Target, the transcriptional repressor NrdR: MRCPFCGHDDTQVKDSRPTEDNNAIRRRRYCPSCQSRFTTFERVQLRELTVIKRHGQRSPFDRDKLTRSIRIACRKRGIDEERIEQIVNGIQRQLESTGETEIQSAQIGELVMKALQSLDQVAYVRFASVYKNFREIKDFGEFVEKLGGE

Starting design, an 84-residue minibinder: DHDSRAYHPHTVLTRRYRDARGRRWFEFRARVRRAGARRWEVLQTEPAPVRASPDGRRLRVSIRATRPSGRRLVVHVTFLREPR

The predicted pose of the binder on its target:
Amino acid sequence: MRCPFCGHDDTQVKDSRPTEDNNAIRRRRYCPSCQSRFTTFERVQLRELTVIKRHGQRSPFDRDKLTRSIRIACRKRGIDEERIEQIVNGIQRQLESTGETEIQSAQIGELVMKALQSLDQVAYVRFASVYKNFREIKDFGEFVEKLGGE
Amino acid sequence: DHDSRAYHPHTVLTRRYRDARGRRWFEFRARVRRAGARRWEVLQTEPAPVRASPDGRRLRVSIRATRPSGRRLVVHVTFLREPR
């Protein structure tokens, strides 16, 4: 497999196992060219998710925006990126487990608050203080910027 | 429905490139296997845009793929570089 960081085409697999919550396959790899040690997380999503906003507008579920919102809420709290990835995977799995392909944007906000409340009280308060405005905001990216702006 | 956990993905990054606007793209070979099944399903994949963390240590892609049946799925891949 090519190294995602330097492009060398022969990275070594050191370990391959399901994650503890069985949401992904984790593989540890080494690139001999750039000497990066890295982990891959691979997960299947059988159904695409559509987010329905307040006024019926439809957009694809944007996992990167979700990840960014959680990362901002967790800023300077000592929570590593692997933990954030696991939280995002868990939320996405919860959304998928409903059997529905269309999701209200408010449901996403509620799941994030639940996850942060269990993870870190400061991160929870940061997110919850902006959550009221999240229900009024059409774009999740705008919400993430408001959260980052204090 | 919990079918997503029943599937084991396997992806191979085959190509990296930048488009004319500077966006990074990854191309993969990909396959899935239902847990307990003997046979892999080879997926037809699309190039996927790369999202990187500000420090470049986390790279994420969402690979839109088509099963041999014609049904669509997505394979999410995260690359996380150890920082130390």

The site centred on a target strand, Arg37 to Gln45, which paired with binder residues 74 to 82 through backbone hydrogen bonds. The binder's first strand ran across target Val44 and Glu42 to the N-terminal segment, Met1 to Gly7, while charged target helices flanked the site. All structures and changes in binding were computed, and none was measured. Each step made replacements in the template, the best binder so far, and these were carried forward only where stated.

## Step 1: Asp1Asn/Glu82Pro

Binder Asp1 had no lasting contact, whereas binder Glu82 lay against target Arg37 and paired with its backbone. Predicted binding was essentially unchanged. Proline, which lacks an amide hydrogen, lost the pairing, suggesting that this end of the strand contributed little.

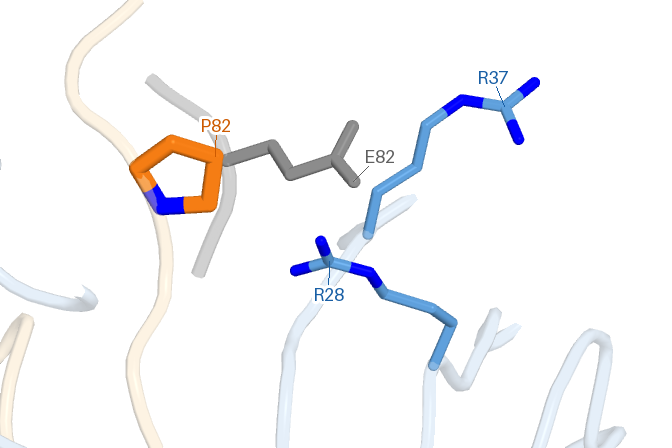
Glu82Pro with target Arg28 and Arg37, showing the old side chain in gray, the new in orange and target residues in blue. In every panel, a dashed line is a polar contact in that particular model; the description keeps to bonds found in a majority of the models.

## Step 2: His8Asp/His10Val

Binder His8 rested on target Ile25, and binder His10 grazed target Arg27 and Glu42. The pair made no clear difference to predicted binding. Both new side chains only brushed those partners, so close contact with Ile25 appeared dispensable.

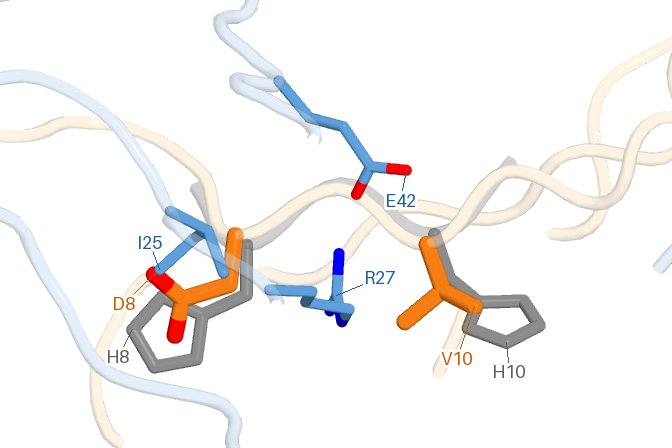
His8Asp/His10Val with target Ile25, Arg27 and Glu42.

## Step 3: Ala20Arg/Arg60Ser

Binder Ala20 had no stable partner, while Arg60 formed a salt bridge with target Asp64 but sat near target Arg63. The replacements were predicted to strengthen binding and entered the template. Arg20 stayed unengaged, Ser60 scarcely reached Asp64, and binder His76 now met target Arg63. Relief of repulsion between the arginines may have outweighed the lost bridge, although neither replacement was tested alone.

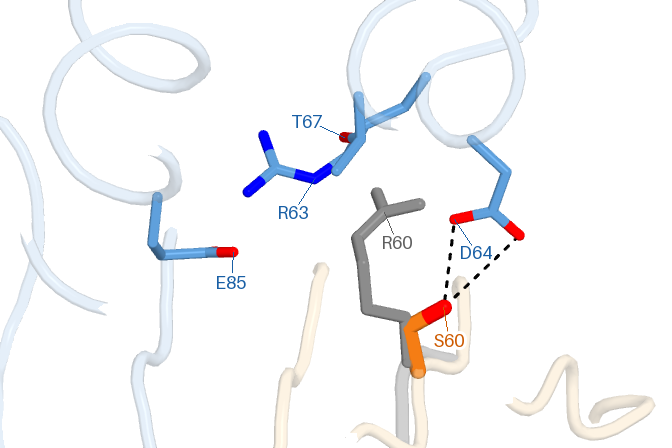
Arg60Ser with target Arg63, Asp64, Thr67 and Glu85.

## Step 4: Arg5Val/Arg58Phe/Leu80Met

In the template, Arg5 contacted target Asn22 and Arg93, Arg58 formed a salt bridge with target Glu85, and Leu80 nestled against target Phe41, Glu81 and Glu82. Predicted binding weakened. Val5 disengaged, Phe58 traded the bridge for contact with target Glu81, and Met80 packed only against target Phe41. Any of these losses could have contributed.

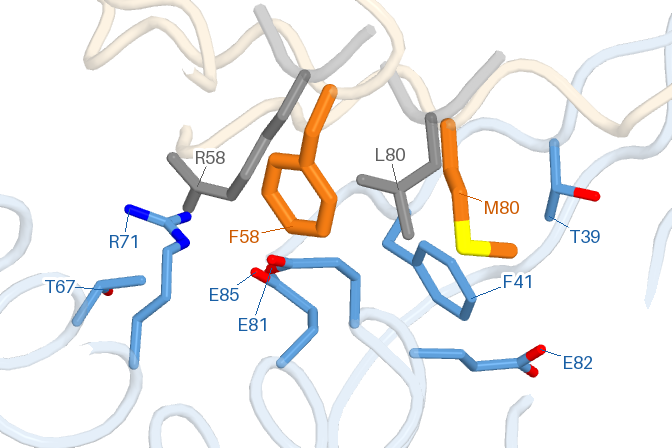
Arg58Phe/Leu80Met with target Phe41, Glu81, Glu82 and Glu85.

## Step 5: Pro9Ile/Val12Glu/Arg57Lys

Binder Pro9 lay on target Ile25 and Glu42 to Val44, Val12 touched target Met1, and Arg57 brushed target Phe5. Computed binding held about level. Ile9 kept Glu42, Val44 and a backbone hydrogen bond to target Arg27, while the other two positions retained their partners. These surviving contacts apparently sufficed.

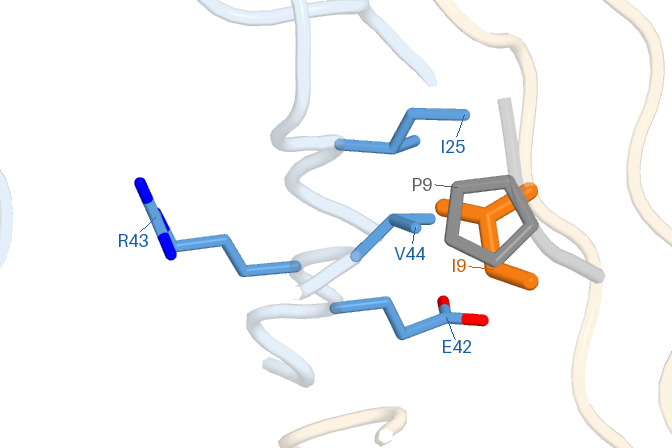
Pro9Ile with target Ile25, Glu42, Arg43 and Val44.

## Step 6: Ser4Pro/Val74Ile

Ser4, in a binder loop, hydrogen-bonded to target Glu96, and Val74 paired with and leaned on target Gln45. Binding was predicted to strengthen, and both replacements were kept. Binder Pro4 gave up the hydrogen bond to sit against target Leu46, while Ile74 preserved the valine's contacts. Extra nonpolar surface at either position, or a stiffer loop, could explain the gain.

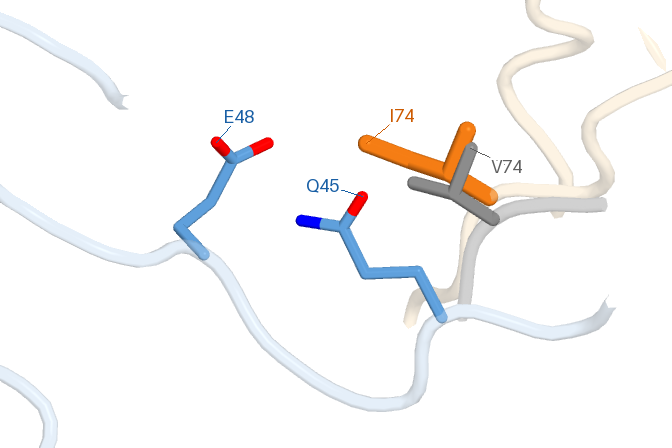
Val74Ile with target Gln45 and Glu48.

## Step 7: Arg57Lys/Ser60Ala/Leu80Phe

Binder Arg57 and Ser60 skimmed target Phe5 and Asp64, respectively, and Leu80 sat among target Phe41, Glu81 and Glu82. The combination weakened predicted binding. Lys57 stayed marginal and Ala60 lost contact. Phe80 also reached target Glu85, but neighbouring binder Phe79 left target Met1 and Phe5, so the added bulk may have disturbed the strand's fit.

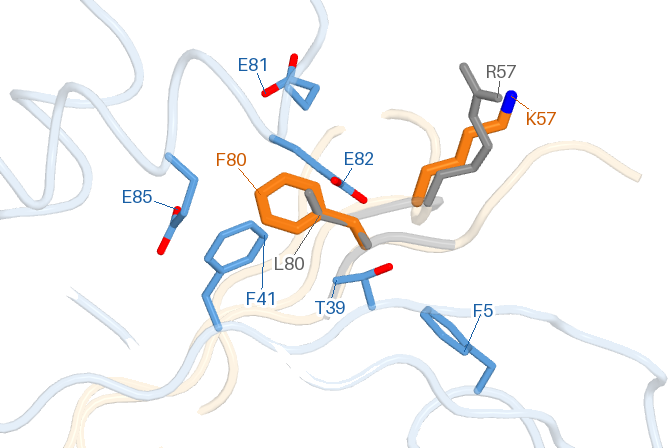
Arg57Lys/Leu80Phe with target Phe5, Phe41, Glu81, Glu82 and Glu85.

## Step 8: Leu13Phe/Arg16Met

Binder Leu13 covered target Met1, Arg2 and Pro4, and Arg16 hydrogen-bonded to the target backbone from Pro4 to Cys6. Little changed in predicted binding. Phe13 added target Cys3, whereas Met16 only grazed target Gly7. Either the arginine's bonds mattered little or the larger ring compensated.

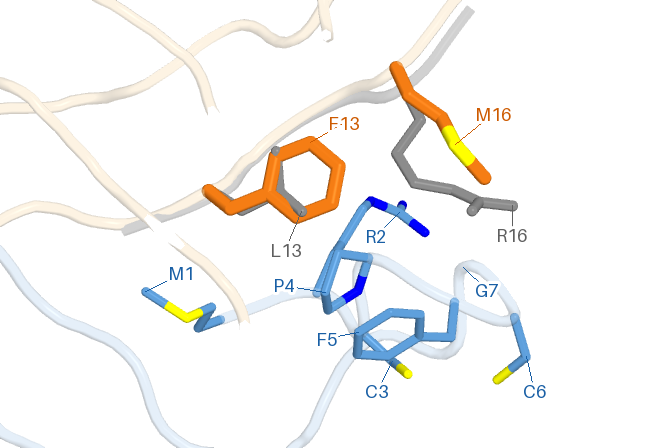
Leu13Phe/Arg16Met with target Met1 to Gly7.

## Step 9: His2Pro/Thr78Glu

Binder His2 lightly touched target Leu46, while Thr78 paired with target Phe41 and hydrogen-bonded to target Glu85. This step was predicted to weaken binding greatly. Pro2 settled on Leu46, and Glu78 kept the pairing but lost Glu85. The likeliest cause was the exchange of a hydroxyl donor for a negative charge beside that glutamate, though a role for Pro2 was not excluded.

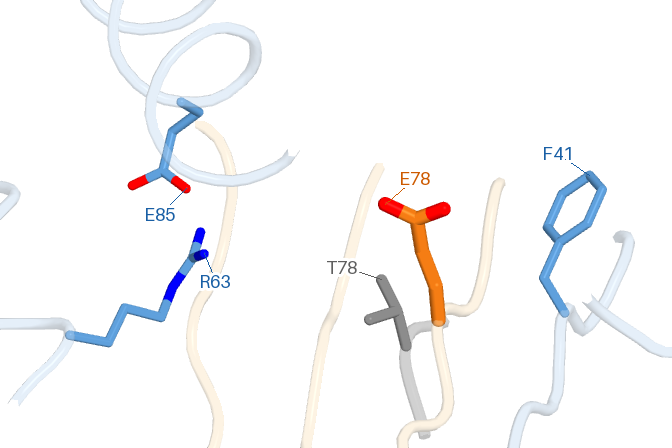
Thr78Glu with target Phe41, Arg63 and Glu85.

## Step 10: Val12Glu/Phe26Tyr/Pro49Glu

Binder Val12 touched target Met1, Phe26 rested on target Pro4, and Pro49 had no persistent contact. Predicted binding strengthened, and all three joined the template. Glu12 kept Met1, Glu49 remained free, and Tyr26 added a hydrogen bond to the backbone of target Pro4. Its hydroxyl was a plausible contributor, supplying a bond without sacrificing ring packing, but its effect was not isolated.

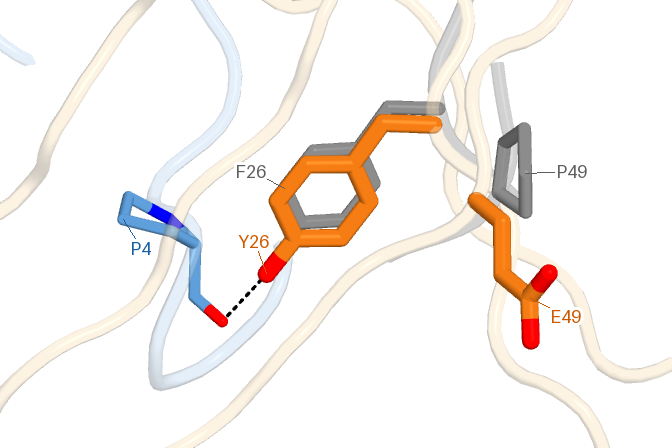
Phe26Tyr/Pro49Glu with target Pro4.

## Step 11: Asp3Leu/Tyr7Leu/Arg64Trp

Binder Asp3 brushed target Leu46, Tyr7 spanned target Val44 and Leu46, and Arg64 made a salt bridge with target Glu48. The result was weaker predicted binding. Leu3 found target Glu96 and Ser97, but Leu7 reached only Val44 and Trp64 hardly met Glu48. The lost packing and charge pairing probably outweighed the gains.

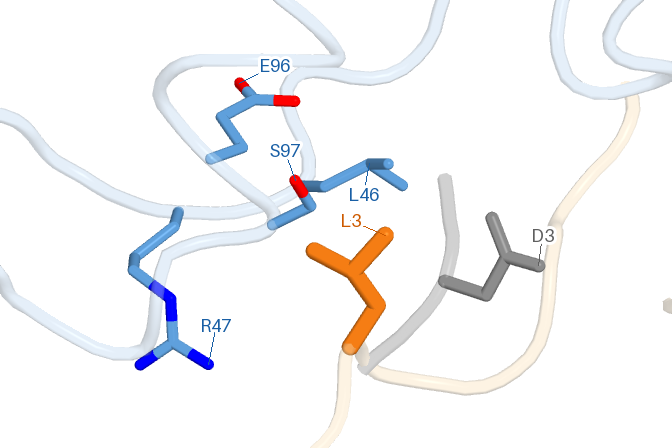
Asp3Leu with target Leu46, Arg47, Glu96 and Ser97.

## Step 12: Leu13Ile/Ser53Asp

Binder Leu13 lay on the target's N-terminal segment, and Ser53 just reached target Arg71. Binding was predicted to stay much the same. Ile13 preserved the leucine's contacts, and Asp53 formed a salt bridge with Arg71, perhaps too exposed to water to add much.

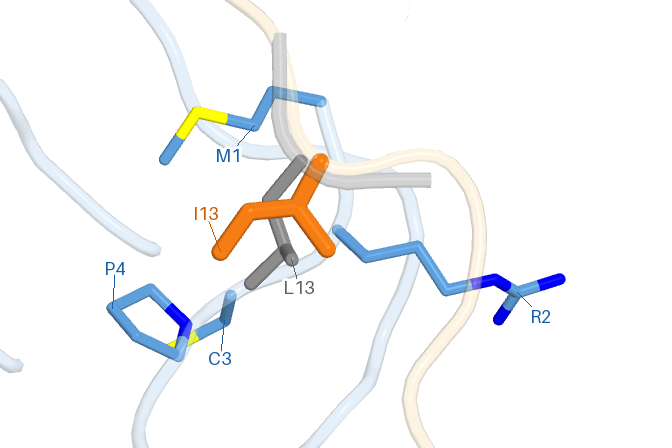
Leu13Ile with target Met1 to Pro4.

## Step 13: Leu13Ser/Ser60Gly/Phe79Leu

Binder Leu13 and Phe79 shared target Met1 and Pro4, with Phe79 also against target Phe38 and Thr40; Ser60 grazed target Asp64. No clear shift in binding was predicted. Ser13 lost its packing but hydrogen-bonded to the backbone of target Arg2, Gly60 disengaged, and Leu79 lost only Met1. New bonds from binder Glu12 to target Met1 and Arg29 may have compensated.

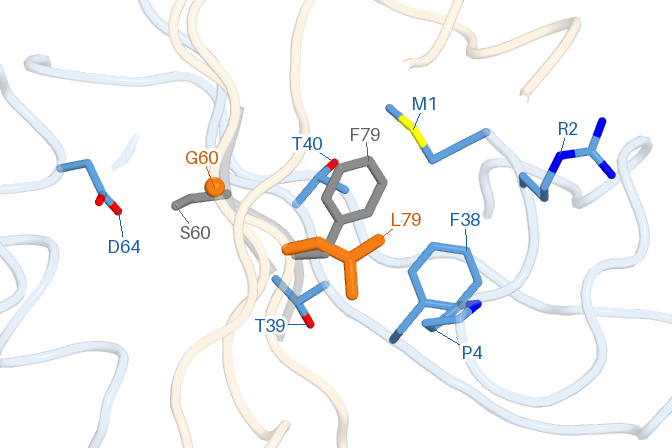
Ser60Gly/Phe79Leu with target Met1, Pro4, Phe38, Thr40 and Asp64.

## Step 14: Leu13Asp/Arg16Val/Arg51His

Binder Leu13 paired with target Arg2, Arg16 bonded to target Pro4, and Arg51 contacted target Asp64 near target Arg68. Together, the replacements were predicted to weaken binding. His51 gained a hydrogen bond to Asp64, but Val16 detached and Asp13 merely brushed target Met1. Unlike serine, aspartate kept no bond to Arg2, which may have loosened the hold on the N-terminal segment.

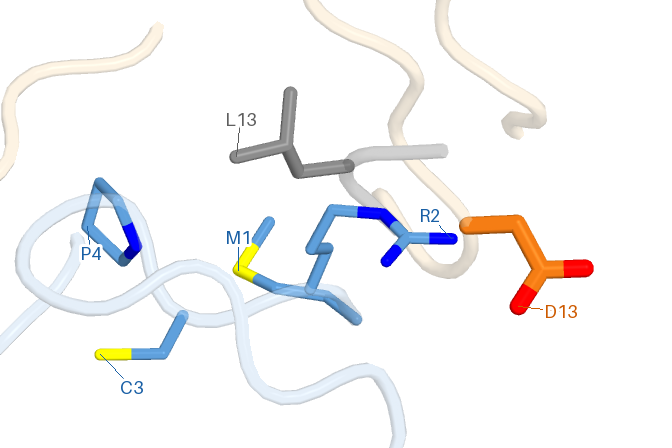
Leu13Asp with target Met1 to Pro4.

## Step 15: Pro9Trp/Ile74Asn

Binder Pro9 bonded to target Arg27 and lay over target Glu42 to Val44, while Ile74 leaned on target Gln45. Predicted binding weakened sharply. Trp9 touched only target Ile25 and Val44, and Asn74 kept its backbone pairing but not its packing. An oversized ring, lost nonpolar contact or both may have been responsible.

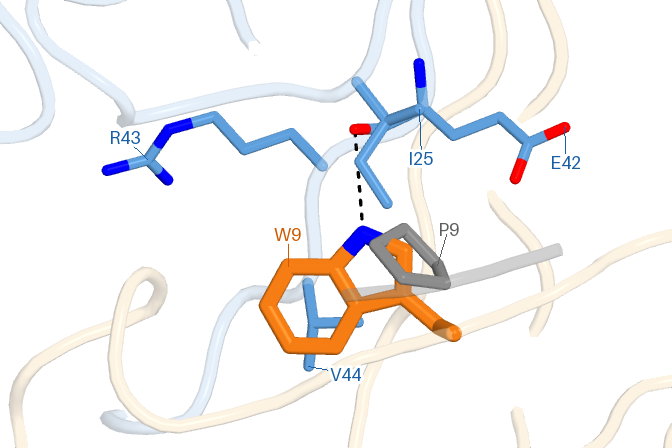
Pro9Trp with target Ile25, Glu42, Arg43 and Val44.

## Step 16: Arg51Lys/Leu73Glu

Binder Arg51 met target Asp64, and Leu73 skimmed target Val44 to Leu46. Modelled binding weakened. Lys51 retained Asp64 and Glu73 moved onto Val44, while binder Tyr7 lost Leu46. A carboxylate was probably costly to place against this nonpolar patch.

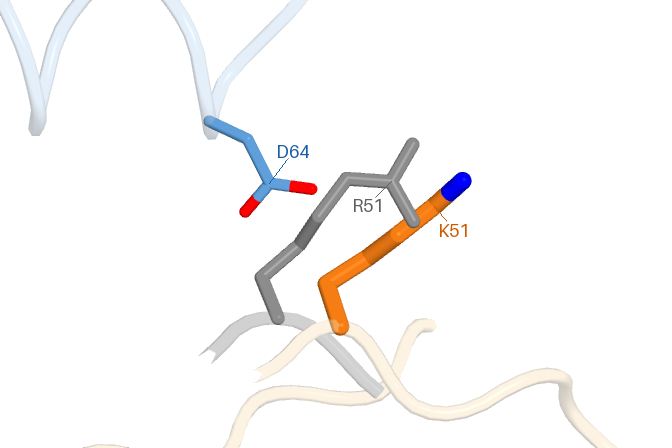
Arg51Lys with target Asp64.

## Step 17: Pro9Val/Leu80Glu

Binder Pro9 covered target Glu42 to Val44, and Leu80 contacted target Phe41, Glu81 and Glu82. A large weakening of binding was predicted. Val9 made the same contacts as the isoleucine tolerated in step 5, whereas Glu80 retained only backbone pairing with target Thr39. This pointed to lost packing at position 80 and repulsion from the target glutamates.

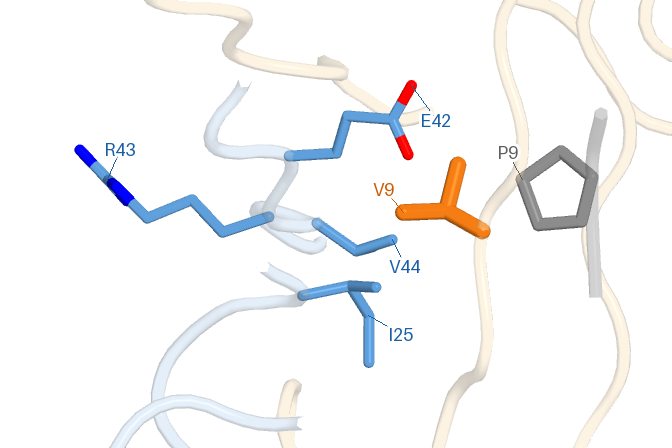
Pro9Val with target Ile25, Glu42, Arg43 and Val44.

## Step 18: Pro4Gly/Leu80Glu

Binder Pro4 rested on target Leu46, and Leu80 lay between target Phe41 and the acidic helix. Computed binding became far weaker. Gly4 lost contact, and Glu80 again kept only its backbone pairing. Two large losses sharing Leu80Glu implicated that replacement, although it was never tested alone.

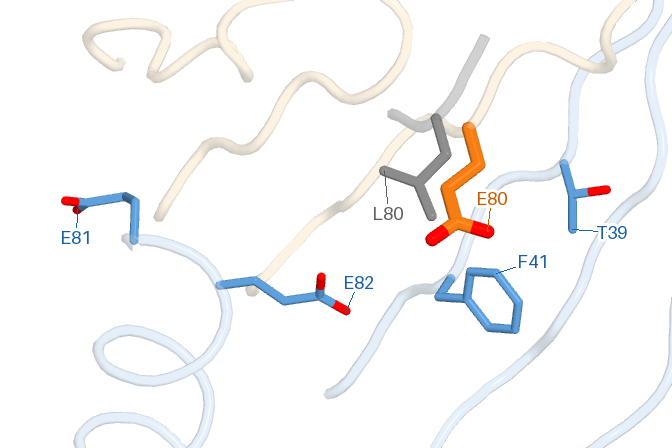
Leu80Glu with target Thr39, Phe41, Glu81 and Glu82.

## Step 19: Leu13Trp/Arg81Thr

Binder Leu13 covered target Met1, Arg2 and Pro4, while Arg81 touched target Phe5 and hydrogen-bonded to target Ser36. Predicted binding remained comparable. Trp13 exchanged target Pro4 for Cys3, and Thr81 kept only Phe5. Position 13 appeared to have room for bulk, and the Ser36 bond seemed expendable.

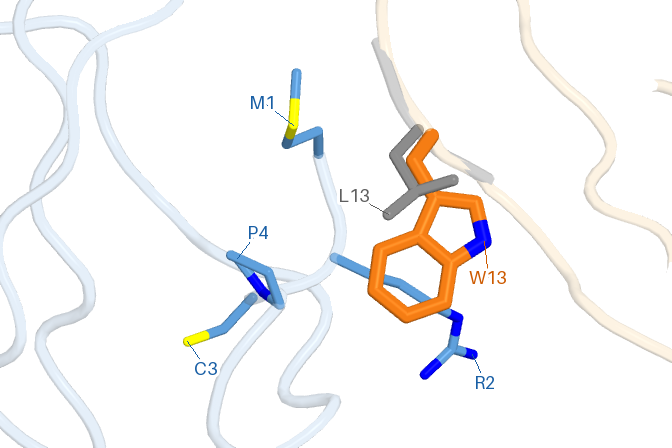
Leu13Trp with target Met1 to Pro4.

## Final design and target preferences

The best design, from step 10: DHDPRAYHPHTELTRRYRDRRGRRWYEFRARVRRAGARRWEVLQTEPAEVRASPDGRRLSVSIRATRPSGRRLIVHVTFLREPR

It carried Ser4Pro/Val12Glu/Ala20Arg/Phe26Tyr/Pro49Glu/Arg60Ser/Val74Ile and was predicted to bind far more strongly than the starting design, with a confidently modelled interface.

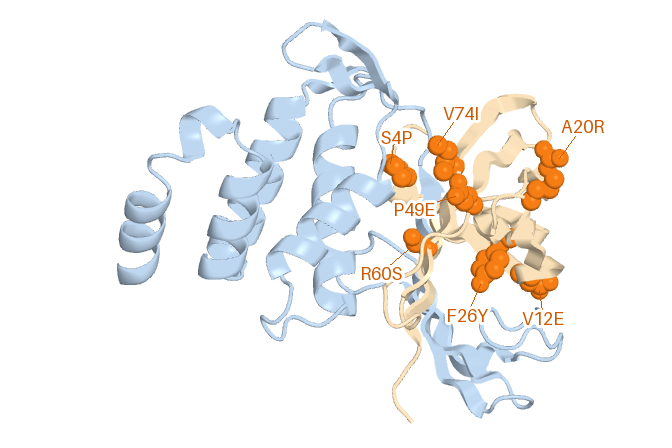
The final complex, with the target in pale blue, the binder in pale orange and side chains differing from the start as orange spheres.

The predictions favored a binder strand paired along target Arg37 to Gln45, with side chains suited to the adjacent acidic helix. Because replacements came in groups, individual preferences remained inferences. The clearest were a neutral hydrogen-bond donor, threonine, at binder position 78 facing target Glu85, and leucine at 80 against target Phe41.

Around target Val44 to Leu46, the predictions favored nonpolar contact from binder Pro4, Tyr7 and Ile74, with a compact residue at 9. At the target's N-terminus, they favored binder Tyr26 and accepted varied side chains at 13, provided a hydrogen bond to target Arg2 survived. A small residue was preferred at binder position 60, near target Arg63, and the salt bridges of binder Arg58 and Arg64 appeared worth keeping.

The predictions argued most strongly against binders with glutamate at 78 or 80, or with Pro9Trp/Ile74Asn. They also disfavored designs containing aspartate at 13, glutamate at 73, or methionine or phenylalanine at 80.